Student: How can a helical minibinder grip a sheet where aromatic and aliphatic side chains lie among charged and polar ones, which are costly to strip of water? The target is a DUF4252 domain-containing protein from Ignavibacteria.

Target sequence: MLKRYLLIALFLVTGSGFAQQLSYNEFIELLNMADTVVKVDDFLISRGFEYFTGDYKDSVKSYSYNTPLTDDYSVGVNYTGETVALSVFEISNSLERWKYFKGIAKDSGYKVESSKIEKDGALVITYKNIDYIMTLVRKKESKLIKSTINTYYFKLEKVKK

Starting binder: HPDETEEERERREARLDHLIEKLAELPPERAVKRAQFLAVQIKDQSGGNSEAAEEMAQELLDFAEGRARGNGETPEQSAARRRAR

Tutor: We can follow replacements in the binder, comparing each candidate with the current lead, the best design so far. Every structure, and every gain, loss or tie, is a computational estimate rather than a measurement.

Student: Is binding lower or higher after glutamine 36 to glutamate and glutamine 45 to leucine?

Tutor: Lower, by prediction. Binder Gln36 rests against target Ile145, while Gln45 grazes target Asp55, Lys57 and Ile91. The candidate has no reliable pose, so contacts cannot tell us which replacement hurts.

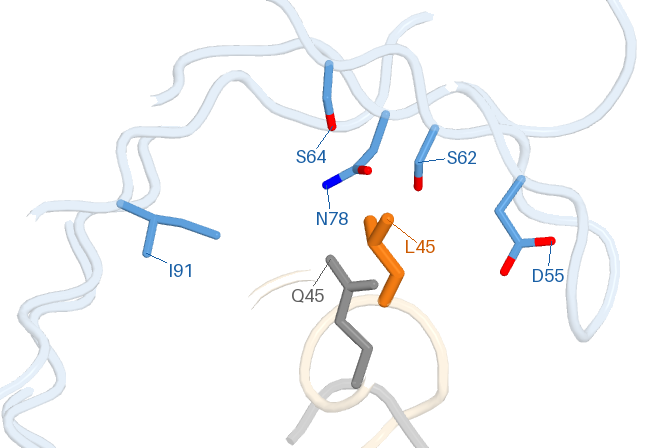
Glutamine 45 to leucine near target Asp55 and Ile91, with the old side chain gray, the new one orange and target residues blue. The close-ups each come from a single predicted structure, whose polar contacts are dashed; only those that persist from model to model count as bonds in the text.

Student: How do arginine 15 to isoleucine and glutamine 41 to glutamate alter the interaction?

Tutor: The predicted interaction is greatly diminished, and the pose is uncertain. Binder Arg15 forms a salt bridge with target Asp55 and hydrogen bonds to Thr53 and the Gly54 backbone. Isoleucine's side chain can do neither, and Glu41 would bring charge against target Ile91. Either could contribute.

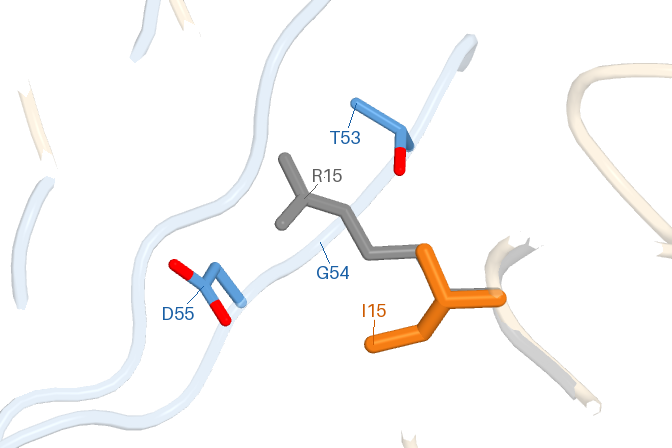
Arginine 15 to isoleucine, overlaid near target Thr53, Gly54 and Asp55.

Student: With histidine 18 to asparagine and arginine 30 to glutamate, should the candidate keep, gain or lose binding?

Tutor: It is expected to lose a great deal. Binder His18 hydrogen bonds to the target's Phe52 backbone, and Arg30 to its Pro68 backbone. Arg30 also pairs with target Asp71, so reversing its charge may introduce repulsion, though no dependable pose shows this.

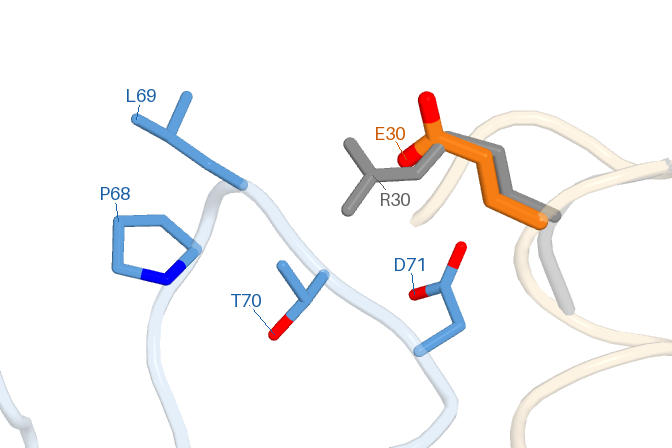
Arginine 30 to glutamate, overlaid near target Pro68 and Asp71.

Student: Can a candidate with arginine 34 to threonine and phenylalanine 37 to tryptophan out-bind the current lead?

Tutor: No, it is predicted to fall far short, with no clear placement. Binder Arg34 pairs with target Asp71 and hydrogen bonds to the Thr67 and Thr70 backbones. Binder Phe37 nestles among target Asp72, Tyr73, Ser74, Ile91 and Ser92. Threonine may be too short, or tryptophan too bulky.

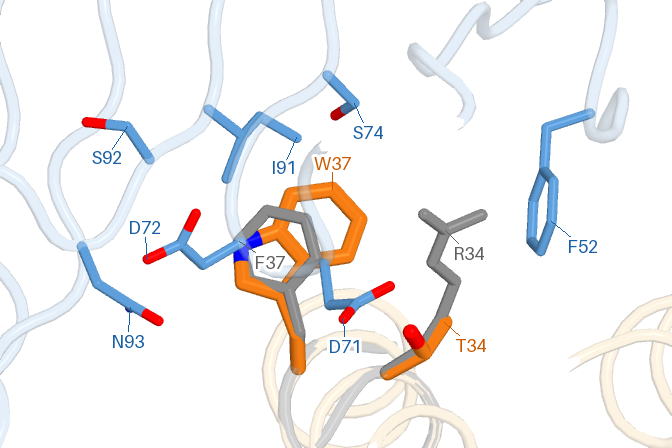
Arginine 34 to threonine and phenylalanine 37 to tryptophan, overlaid near target Asp71 and Ile91.

Student: Is binding higher or lower with leucine 26 to isoleucine and glutamine 58 to asparagine?

Tutor: Neither; predicted binding is essentially the same, so the starting design stays. Both positions are peripheral: binder residue 26 skims target Asp71 either way, and residue 58 gives up only a faint contact with target Leu144.

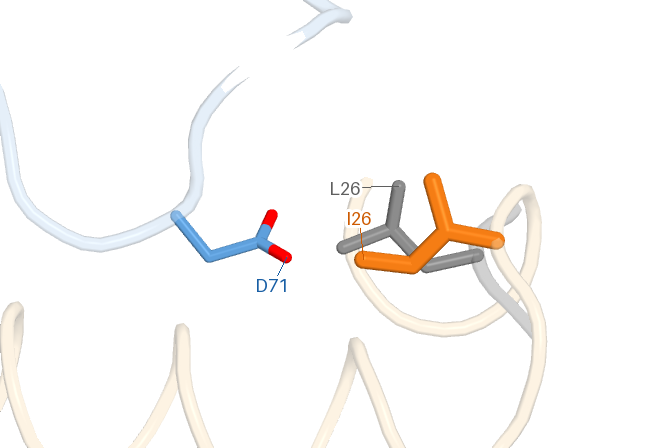
Leucine 26 to isoleucine beside target Asp71.

Student: What do phenylalanine 37 to proline and alanine 39 to isoleucine do to the interaction?

Tutor: The computed interaction is diminished, with no trustworthy pose. Proline removes the ring lying against target Tyr73 and Ile91 and may distort the binder's second helix. Binder Ala39 only brushes target Leu144, and isoleucine's share is unknown.

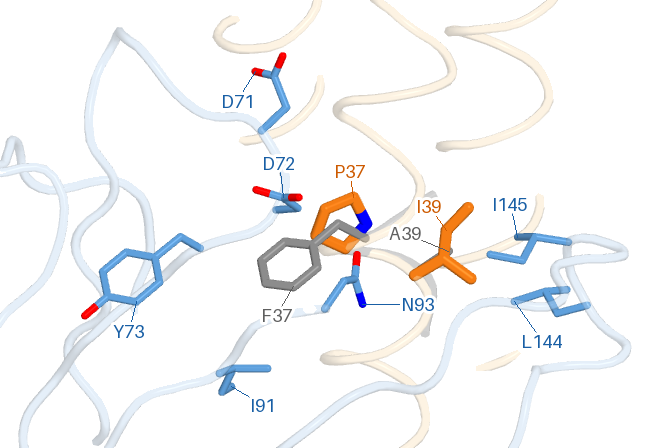
Phenylalanine 37 to proline and alanine 39 to isoleucine, overlaid near target Tyr73, Ile91 and Leu144.

Student: Is binding kept, gained or lost with glutamine 41 to valine and glutamine 45 to leucine?

Tutor: A large gain is predicted, making this the current lead. Binder Val41 keeps the contact with target Ile91 and adds Phe52, while Leu45 settles onto target Thr53 and Phe89. Nonpolar side chains probably suit this patch better than amides, even though binder Arg15 loses its salt bridge. Leu45 also appears in the first candidate, so its company matters.

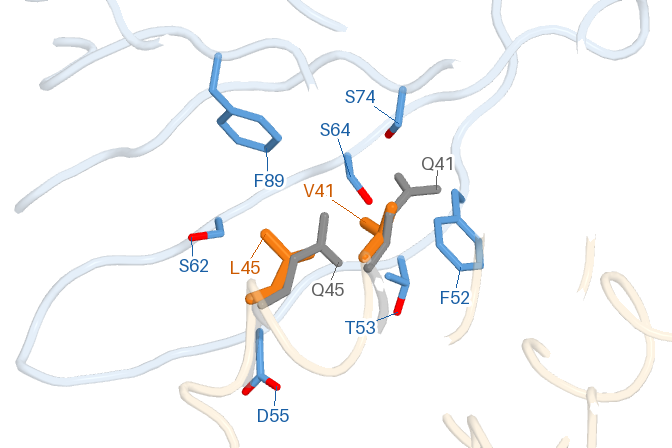
Glutamine 41 to valine and glutamine 45 to leucine, overlaid near target Phe52, Thr53 and Phe89.

Student: Can arginine 30 to proline with glycine 47 to alanine beat the current lead?

Tutor: No, predicted binding falls far short, and the pose is unresolved. Proline cannot keep binder Arg30's salt bridge to target Asp71. Binder Gly47 hardly meets target Lys57, but alanine might restrict its loop.

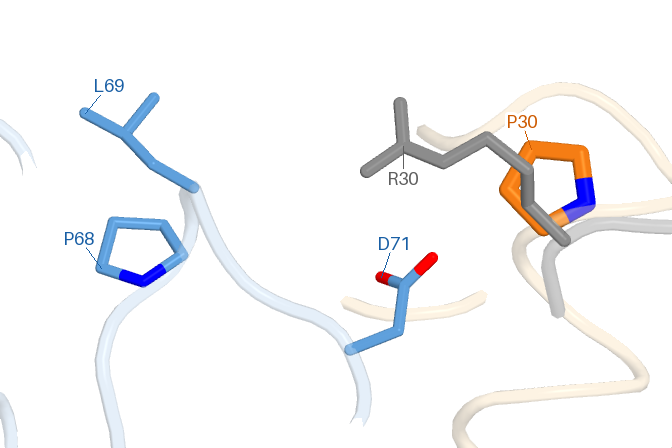
Arginine 30 to proline, overlaid near target Pro68 and Asp71.

Student: Is binding lower or higher after glutamine 36 to glutamate and aspartate 44 to isoleucine?

Tutor: Neither, by prediction, and the current lead stands. Binder Glu36 loosens the contact with target Ile145, while Ile44 stays against target Tyr153 and adds Ile91. Small losses and gains may cancel.

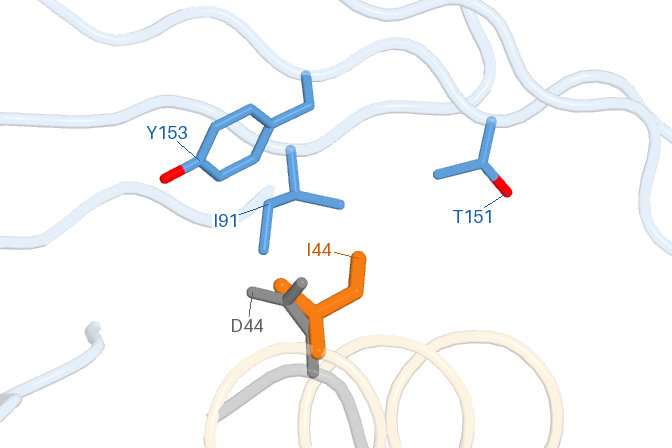
Aspartate 44 to isoleucine beside target Ile91, Thr151 and Tyr153.

Student: How do arginine 15 to valine and leucine 45 to aspartate alter the interaction?

Tutor: The modelled interaction is sharply diminished, without a credible pose. Binder Arg15 now leans on target Tyr51, which valine may not reach. Aspartate would put a charge where Leu45 covers target Thr53 and Phe89, probably a costly burial.

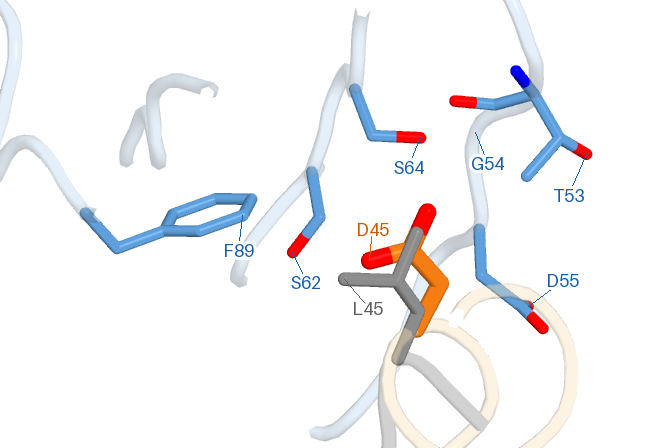
Leucine 45 to aspartate, overlaid near target Thr53, Asp55 and Phe89.

Student: With arginine 34 to tyrosine and leucine 38 to glutamate, does the candidate keep, gain or lose binding?

Tutor: It is expected to keep it, in a different pose, and is not carried forward. Binder Tyr34 lies against target Phe52, whereas Arg34 holds the loop around target Asp71. Glu38 lacks Leu38's contact with that phenylalanine and finds no steady partner. The tie says little about tolerance in the original pose.

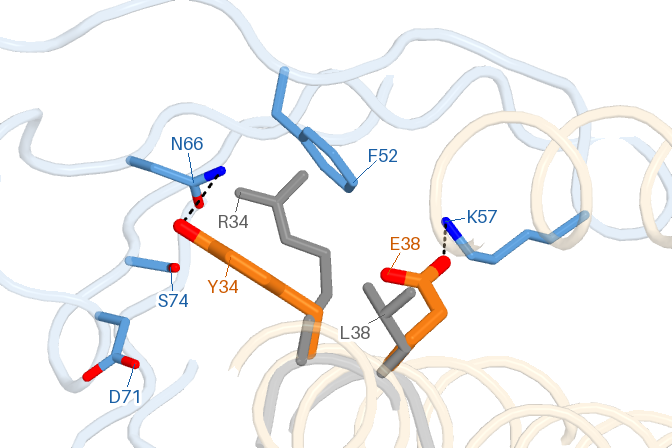
Arginine 34 to tyrosine and leucine 38 to glutamate, overlaid near target Phe52 and Asp71.

Student: Can arginine 34 to tyrosine with phenylalanine 37 to lysine out-bind the current lead?

Tutor: No, it is predicted to fall far short and cannot be placed reliably. It gives up both Arg34's salt bridge to target Asp71 and the ring against target Tyr73 and Ile91. The previous tie with Tyr34 casts suspicion on lysine without isolating it.

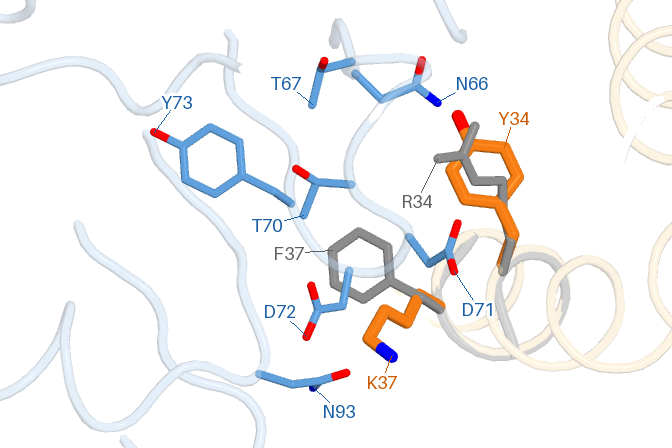
Arginine 34 to tyrosine and phenylalanine 37 to lysine, overlaid near target Asp71 and Tyr73.

Student: Is binding lower or higher after leucine 19 to alanine and leucine 26 to methionine?

Tutor: Higher, by prediction, and this becomes the current lead. Binder Ala19 touches target Phe52 less than leucine does, and Met26 still only skims target Asp71, so their contacts do not explain it. Elsewhere, binder His18 gains a hydrogen bond to target Glu50 and Arg30 nestles against target Asp71, perhaps reflecting a subtle settling.

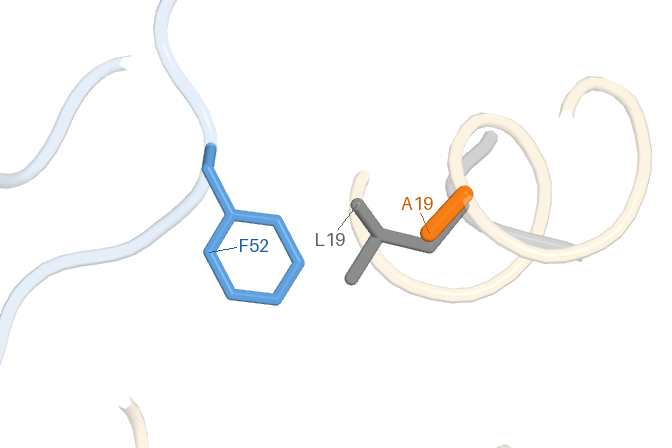
Leucine 19 to alanine beside target Phe52.

Student: How do phenylalanine 37 to leucine and leucine 38 to proline affect the interaction?

Tutor: The predicted interaction is greatly diminished, and the pose shifts. Of Phe37's target partners, Leu37 retains only Ile91. Binder residue 38 leaves target Phe52 and merely grazes Thr53. A smaller side chain and a disturbed helix could both contribute.

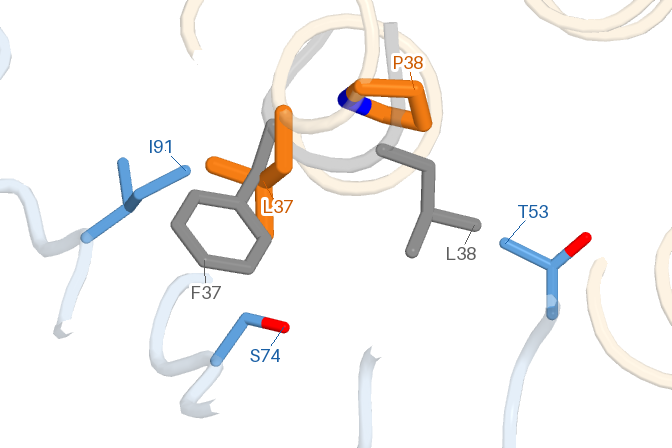
Phenylalanine 37 to leucine and leucine 38 to proline, overlaid near target Thr53, Ser74 and Ile91.

Student: Is binding kept, gained or lost with phenylalanine 37 to tryptophan and isoleucine 42 to glutamate?

Tutor: A large loss is expected, with no convincing pose. Binder Ile42 sits against target Phe52, an unlikely partner for a carboxylate, and tryptophan may crowd the space beside target Tyr73 and Ile91.

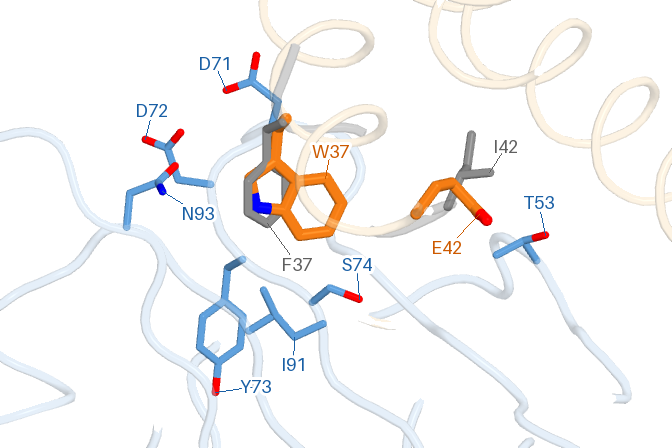
Phenylalanine 37 to tryptophan and isoleucine 42 to glutamate near target Thr53, Tyr73 and Ile91.

Student: Can arginine 34 to leucine with leucine 45 to lysine out-bind the current lead?

Tutor: No, computed binding falls far short, and placement is uncertain. Leucine cannot make Arg34's hydrogen bonds to the target's Thr70 and Asp71 backbones. Lysine would bring charge where Leu45 covers target Thr53, Gly54, Ser62 and Phe89, plausibly another penalty.

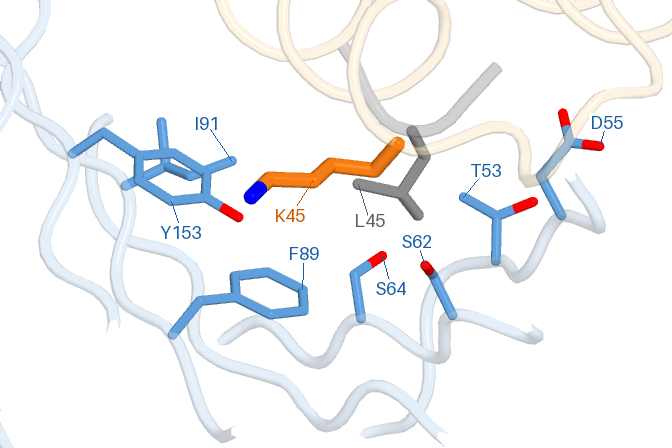
Leucine 45 to lysine, overlaid near target Thr53, Ser62 and Phe89.

Student: Which design is best overall?

Tutor: The one combining leucine 19 to alanine, leucine 26 to methionine, glutamine 41 to valine and glutamine 45 to leucine. It is predicted to bind far better than the start, with a confidently modelled interface.

Final binder: HPDETEEERERREARLDHAIEKLAEMPPERAVKRAQFLAVVIKDLSGGNSEAAEEMAQELLDFAEGRARGNGETPEQSAARRRAR

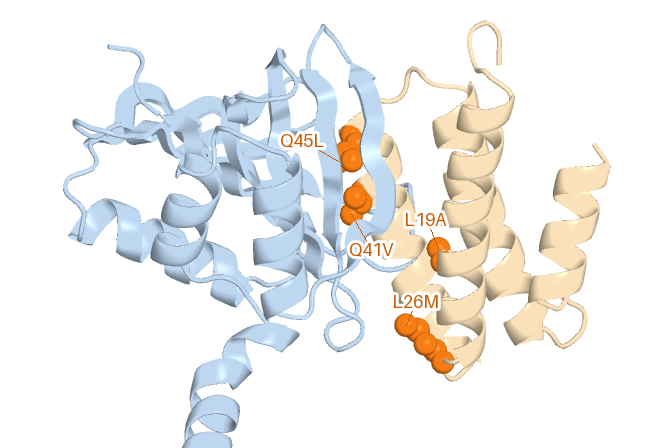
The final complex, with the target pale blue, the binder pale orange and side chains that differ from the start as orange spheres.

Student: What does this target want from a binder?

Tutor: The predictions favor a nonpolar face on the binder's second helix: phenylalanine at 37 against target Tyr73 and Ile91, valine at 41 spanning target Phe52 and Ile91, and leucine at 45 over target Thr53 and Phe89. Binder Leu38, Ile42, Met56 and Leu60 also gather around target Phe52.

At the rim they favor polar partners: binder Arg30 and Arg34 at the target's Asp71 loop, and His18 at target Glu50. Binder Asp44 pairs with target Lys139 but appears more negotiable, and Arg34 is replaced without loss only in a different pose.

They argue against charge at binder positions 41, 42 and 45, proline in the second helix, and giving up Phe37 or Arg30. Because replacements come in pairs, each of these preferences remains an inference.